# An antibody Fv against a SPOR domain-containing protein from Paracoccaceae

Target sequence: MQIGIFSVEANANRAVDTLKKAGVTASARKETTQGKTWWSVTATGPAPRDALLAKVKGLGFTDAYLIR

Starting heavy chain (HC) and light chain (LC), each numbered sequentially: VH: EVQLVESGGGLVQPGGSLRLSCAASGFTISSYDMHWVRQATGKGLEWVSGIDTDGYRQYPDSVKGRFTISRENAKNSLYLQMNSLRAGDTAVYYCARLTPPGYDGAREMAVWGQGTTVTVSS VL: DIQMTQSPSTLSASVGDRVTITCRASQSVLENLAWYQQKPGKAPKLLIYKITNLHSGVPSRFSGSGSGTEFTLTISSLQPDDFATYYCKQKFKGITFGQGTKVEIK

Co-folded model of the target and the binder:
């Protein structure tokens, strides 16, 4: 599940911490494309994918989507 | 050419119901996040509903329980069912398509319709 | 709900002026801040997303800055086409617009 893409590492880490405090497994990865750097935050969990997505969006990550 | 055309506005009494339609052309409506935004005369913008590509629906507290967003893929159309209407719901209602998710993941209202007017009056 | 407060509410300016509009959030919205332009009788138009990124076709005289709770839209040299109302918008927790800033000809 893609949670969000951040231009500032501190914001990505804040997102990961928010997710972890809510019981969602999350990580941030530094990405570079065409010399531009960003941080991609992804999440996984034991819950059904739709329920996890709804929980994540309820935490404030309104642009989150399922990776297919 | 990408277009959104709202319809279904009109005069309705307090407590009444109305269904707004938004016909999409030039794209497949189920492939994009779609939102409704309203604006009372001389006032600012107010978001009133959204539906994402996964079918997740969102509402502010001001309309939650009274408004329902839906889409009909066969007709390439978005709807807003408005129940228990109040004077404060009087506004121009716009539908909007959000930008597709790029590698930056941002989705913002880049394509708008012309609006349809809802008047709630005794 | 996250409240978005813009200042000033109205701004009088001349062509060529540098214009600055401030948007303040009642709590952090991380990077989920956008700016929209609206002219009378028309639907809004997206200018800037994720604080600093210009939407396709937006002139480079527009710029955005800020973080967390305080954000700024700047027009470096005001043009006749820029007389309009500007709205900030957050998308971290629900969606909330600021009350708008009207830029008028002086």
């Amino acid at each position: 599940m893609q949670i969000g893409i951040f231009s500032v590492e501190a914001n990505a880490n804040r997102a990961v911490d928010t997710l972890k405090k809510a019981g969602v497994t999350a990580s941030a990865r530094k990405e570079t494309t065409q010399g531009k750097t960003w941080w991609s935050v992804t999440a996984t969990g034991p819950a059904p994918r739709d329920a996890l997505l709804a929980k994540v969006k309820g935490l404030g990550f309104t642009d989150a989507y399922l990776i297919r | 050419e990408v277009q959104l055309v709202e319809s279904g506005g009109g005069l309705v009494q307090p407590g009444g119901s109305l269904r707004l339609s938004c016909a999409a052309s030039g794209f497949t409506i189920s492939s994009y996040d779609m939102h409704w935004v309203r604006q009372a005369t001389g006032k600012g913008l107010e978001w009133v509903s959204g539906i994402d590509t996964d079918g997740y629906r969102q509402y502010p507290d001001s309309v939650k329980g009274r408004f329902t967003i839906s889409r009909e893929n066969a007709k390439n159309s978005l709807y807003l069912q408005m129940n228990s209407l109040r004077a404060g719901d009087t506004a121009v209602y716009y539908c909007a398509r959000l930008t597709p998710p790029g590698y930056d993941g941002a989705r913002e209202m880049a394509v708008w319709g012309q609006g349809t007017t809802v008047t709630v009056s005794s | 709900d996250i409240q978005m407060t813009q200042s000033p509410s109205t701004l009088s300016a001349s062509v060529g002026d540098r214009v600055t509009i401030t948007c303040r959030a009642s709590q952090s919205v991380l990077e989920n801040l956008a700016w929209y332009q609206q002219k009378p009788g028309k639907a809004p138009k997206l200018l800037i997303y994720k604080i600093t990124n210009l939407h396709s076709g937006v002139p480079s005289r527009f710029s955005g800055s800020g973080s967390g709770t305080e954000f700024t839209l700047t027009i470096s040299s005001l043009q006749p086409d820029d007389f309009a109302t500007y709205y900030c918008k957050q998308k971290f927790k629900g969606i909330t617009f600021g009350q708008g800033t009207k830029v008028e000809i002086k």

Every structure and binding outcome here is a prediction, with no experimental measurement behind it.

## The edges of the interface

We begin with HC Y103V, in CDR-H3, where the tyrosine rests against the target's K36 and W38. Predicted binding is essentially unchanged. Valine still reaches W38 and trades K36 for target T33, so the ring appears dispensable. We stay with the starting design.

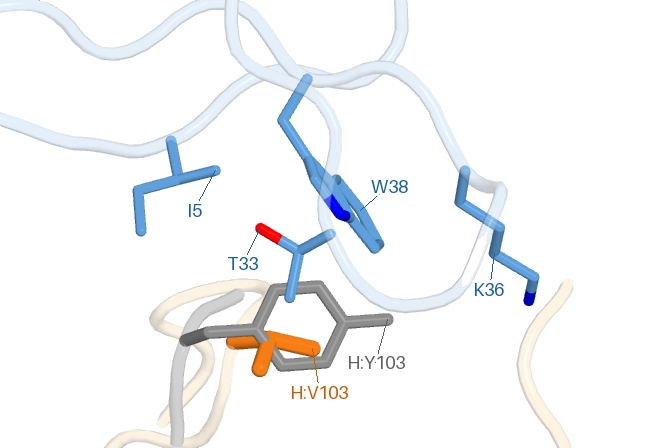
HC Y103V near target T33, K36 and W38, with the old side chain gray, the new one orange and the target blue. These views use one predicted model apiece and draw its polar contacts as dashes; the discussion ignores those that don't recur across predictions.

Now take LC S28V, in CDR-L1, where the serine only grazes R14 on a target helix. This mutation is predicted to strengthen binding greatly, and we carry it forward. Valine packs against R14, plausibly because its methyl groups suit the arginine's hydrocarbon stem. Distant adjustments may also help: HC D54 gains a salt bridge to target K57, HC R107 adds a hydrogen bond to target D63, and HC Q58 takes over from LC K91 at target T62.

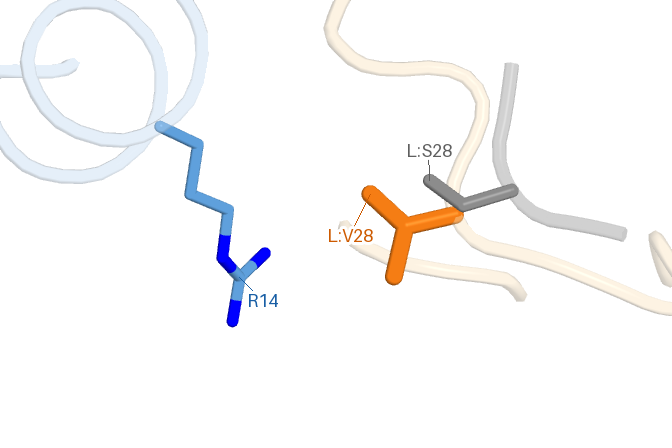
LC S28V beside target R14.

## Around the target's F6 and L59

Our next candidate combines HC R107L, LC E31L and LC K93R. The arginine holds target D63 through a salt bridge and hydrogen bonds. The glutamate lies against target F6 and hydrogen-bonds to S7, V8 and N11, while the lysine merely brushes target L59. Predicted binding is sharply reduced, and no reliable complex emerges. Leucine cannot reproduce either polar network, which is a likely cause, though we cannot separate the three mutations.

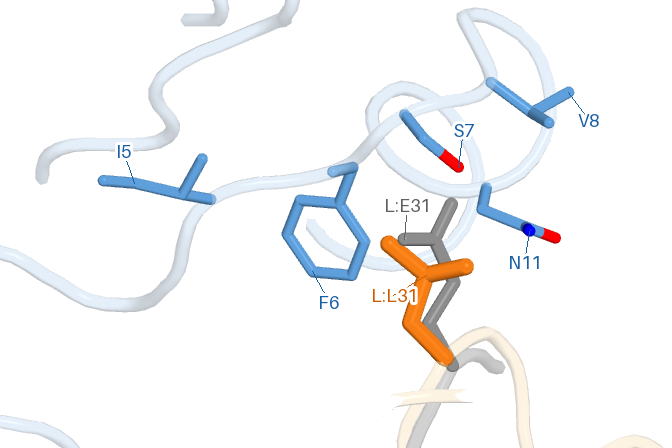
LC E31L, laid onto the earlier design's pose, near target F6, S7, V8 and N11.

Consider HC G102S, HC Y103F and LC E31R together. In the best design so far, the glycine has no lasting contact, the tyrosine just reaches target I5, and the glutamate makes the bonds we have just seen. The combination is predicted to weaken binding severely, and the antibody's placement becomes uncertain. One suspect is the arginine, which puts a long hydrogen-bond donor where an acceptor seems to belong.

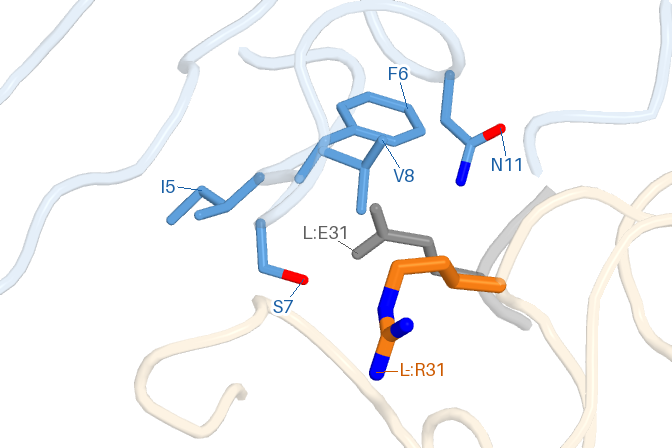
LC E31R with target F6, S7, V8 and N11.

What about LC K93F alone, in CDR-L3, where the lysine skims target L59? Predicted binding falls steeply, with no trustworthy pose to inspect. A rigid ring may be hard to accommodate, but so faint an original contact does not explain the loss.

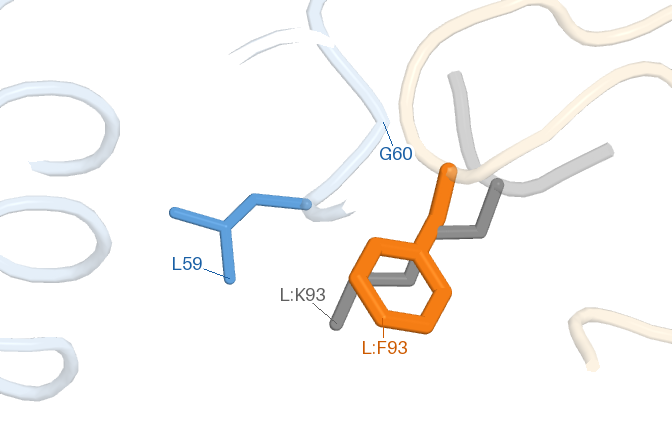
LC K93F near target L59 and G60.

LC K93G removes that same side chain beside target L59 altogether. Predicted binding is reduced. The glycine makes a backbone hydrogen bond with target G60, and LC K91 regains target T62. However, HC Q58 leaves T62, and HC D54 and HC R107 lose their salt bridges. Perhaps position 93 influences how the whole antibody sits. For now, the lysine stays.

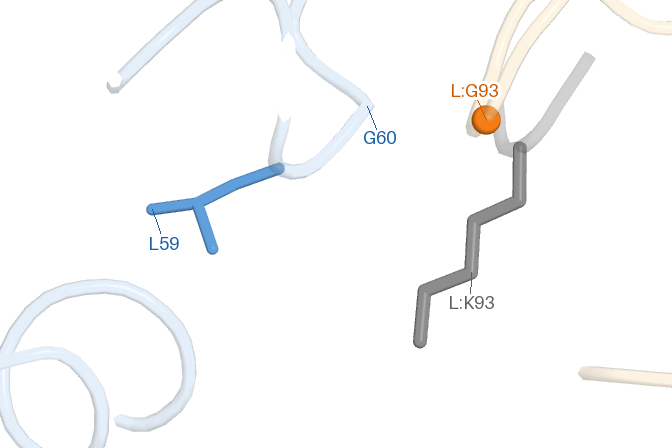
LC K93G near target L59 and G60.

## The target's G60 to A64 loop and its surroundings

In CDR-H2, HC Q58R replaces a glutamine that leans on target T62. Predicted binding holds about level, so the best design so far stands. Arginine keeps the packing and hydrogen-bonds to the T62 backbone, and LC K91 also engages that threonine. But the new positive charge sits near target K57, and repulsion may cancel the gains.

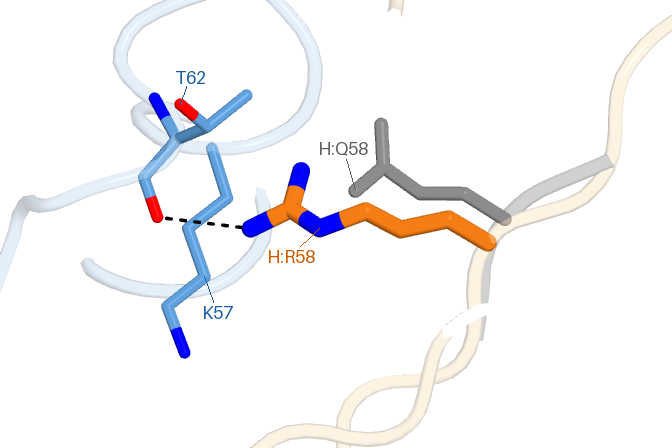
HC Q58R with target K57 and T62.

LC I95T changes a CDR-L3 residue that makes no persistent contact with the target. We see no appreciable change in predicted binding and leave it aside. Threonine also stays clear of the target, which fits the result, although HC R107 loses one hydrogen bond to target D63.

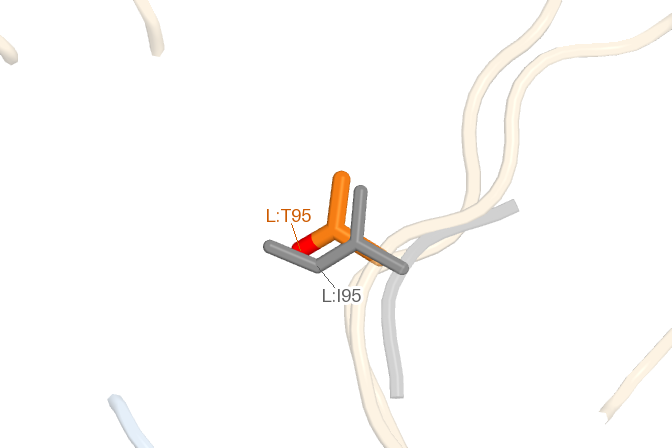
LC I95T, with no target residue close enough to draw.

The next candidate brings together HC Q58R, LC N32Y and LC K93G. The glutamine touches target T62, the CDR-L1 asparagine has no stable partner, and the lysine brushes target L59. Predicted binding is improved, and all three mutations join LC S28V in the best design so far. Arginine retains the T62 contact and glycine holds on to nothing, while tyrosine settles against target F6 and F61. That aromatic packing is the likeliest explanation, since neither companion helps alone.

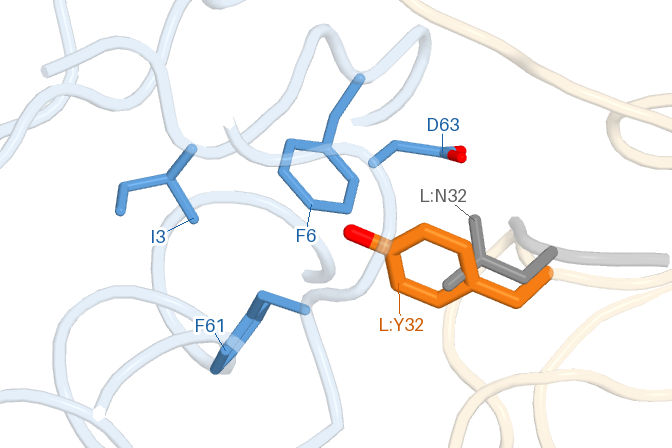
LC N32Y among target I3, F6, F61 and D63.

On this new background comes LC K91R, at a CDR-L3 lysine that forms a salt bridge with target D63. The swap is predicted to weaken binding. Arginine keeps the bridge and adds hydrogen bonds to target T62, but HC R107 loses its bond to the D63 backbone. The larger group may disturb a site that the two chains share.

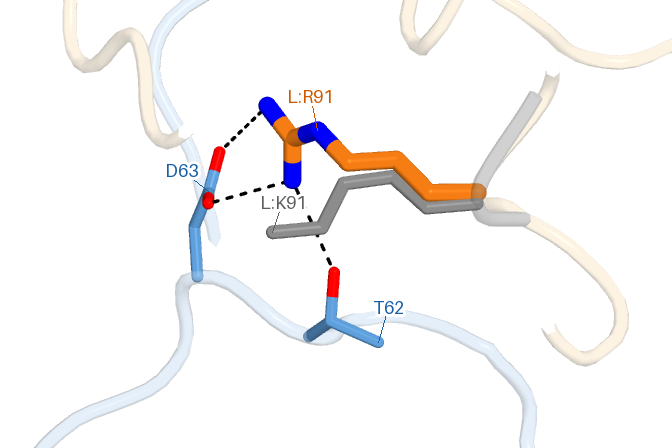
LC K91R beside target T62 and D63.

LC Y32N puts asparagine back in place of the ring lying on target F6 and F61. Predicted binding is greatly reduced. Asparagine engages neither phenylalanine, while HC R58 bonds to the target's T62 backbone and approaches K57. Because this reversal isolates one position, we can credit the tyrosine, probably for covering that hydrophobic surface, and we keep it.

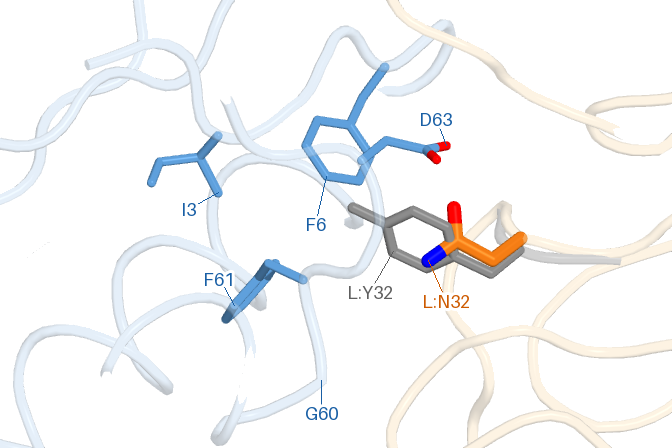
LC Y32N with target F6, G60, F61 and D63.

## The CDR3 loops and the target's I3 to N11 segment

Now we combine HC Y103L, HC D104N and LC E31Y. Both HC residues lightly touch target I5, and the glutamate bonds to target S7, V8 and N11. This candidate is predicted to weaken binding substantially. The HC replacements remain marginal. The new tyrosine packs along target G4, I5 and F6 without the glutamate's hydrogen bonds, and LC Y32 exchanges target F6 for D63. Packing seems a poor substitute for that polar network.

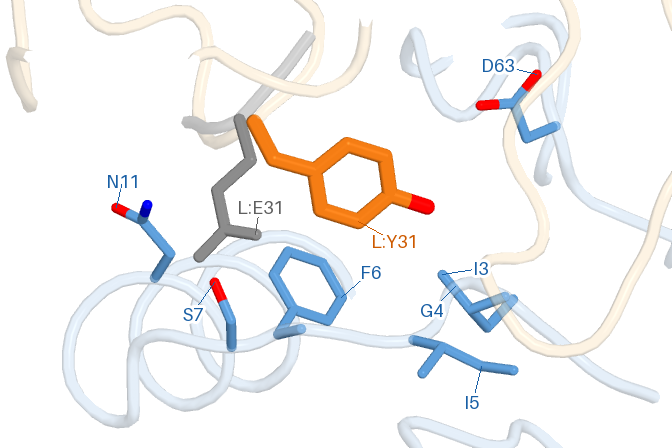
LC E31Y near target G4, I5, F6, S7 and N11.

We return to LC I95T, now alongside HC R58, LC Y32 and LC G93. The isoleucine still has no regular contact with the target. Here the mutation is predicted to strengthen binding, and we carry it forward. Threonine makes no steady contact either, but HC Y56 gains a hydrogen bond to the target's G58 backbone, while HC R58 nears the like charge of target K57. Direct contacts cannot explain the gain; an indirect effect that depends on the surrounding residues would fit both results.

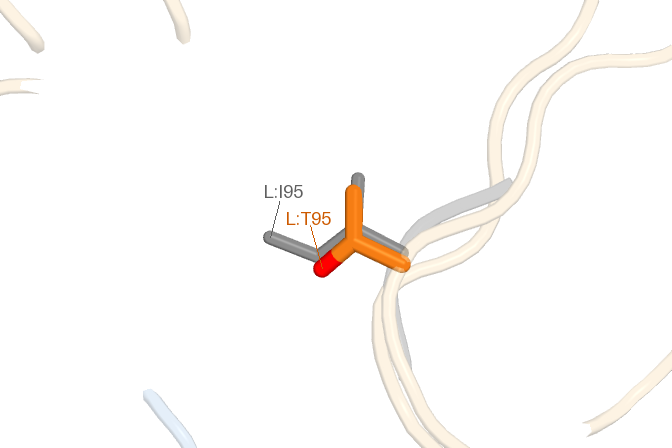
LC I95T, with no target residue in drawing range.

HC A106R replaces a CDR-H3 alanine at the fringe of target D63. The result is weaker predicted binding. The new arginine finds no lasting partner, and its neighbour HC R107 loses its salt bridge and hydrogen bonds to D63, turning toward target T62 and K57. The added bulk and charge probably dislodge an arginine that is already well placed.

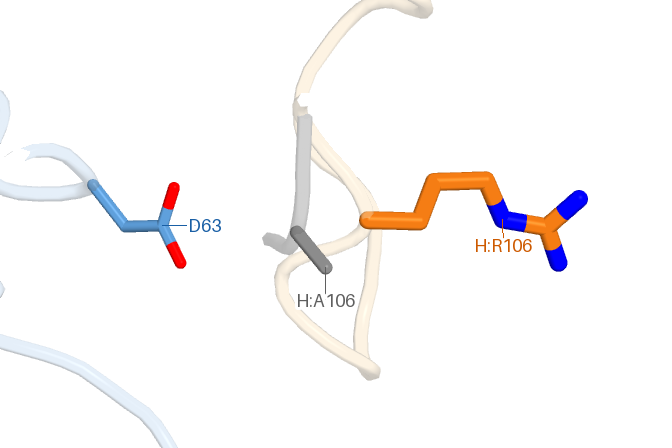
HC A106R near target D63.

Take HC D104W, LC E31L and LC F92M together. The aspartate grazes target I5, the glutamate holds its network around target S7, and the phenylalanine covers target G60 and F61. Predicted binding drops a long way. Tryptophan reaches target W38 and methionine preserves the phenylalanine's contacts, but leucine retains only target F6. HC D52 and HC Y56 also let go of target K57. Lost polar contacts probably outweigh the new packing, though the mutations remain confounded.

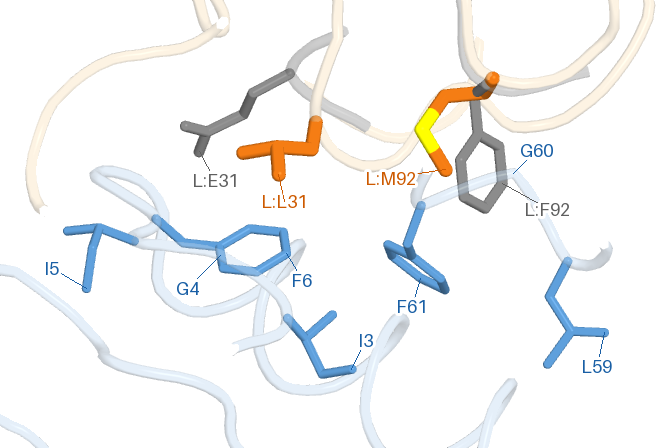
LC E31L and LC F92M with target I5, F6, G60 and F61.

## The interface as a whole

The best design overall carries HC Q58R with LC S28V, N32Y, K93G and I95T. Its interface is confidently modelled, and its predicted binding is much improved over the start.

Final sequence: VH: EVQLVESGGGLVQPGGSLRLSCAASGFTISSYDMHWVRQATGKGLEWVSGIDTDGYRRYPDSVKGRFTISRENAKNSLYLQMNSLRAGDTAVYYCARLTPPGYDGAREMAVWGQGTTVTVSS VL: DIQMTQSPSTLSASVGDRVTITCRASQVVLEYLAWYQQKPGKAPKLLIYKITNLHSGVPSRFSGSGSGTEFTLTISSLQPDDFATYYCKQKFGGTTFGQGTKVEIK

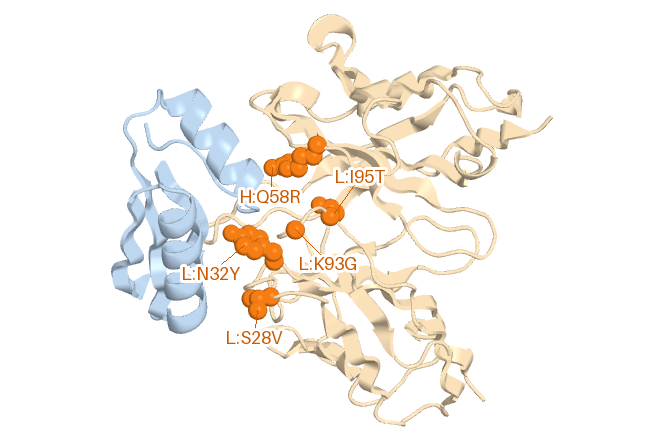
The final complex, with the target pale blue, the binder pale orange and side chains that differ from the start as orange spheres.

So what does this target want? The predictions favor an aromatic ring at LC 32 against target F6 and F61, flanked by hydrophobic LC L30 and LC F92. They favor valine at LC 28, although its contact with target R14 is not prominent in the final complex, and threonine at LC 95 in this particular background.

Around that packing, they favor well-placed polar groups: HC R107 and LC K91 at target D63, and HC D52 and HC D54 at target K57, with HC Y56 packed alongside. LC E31 accepts hydrogen bonds from target S7, V8 and N11. Every candidate that replaces it has far weaker predicted binding, although each also carries other mutations.

The predictions argue against phenylalanine at LC 93, and against arginine at LC 91 or HC 106, where it appears to unsettle the existing hold on target D63.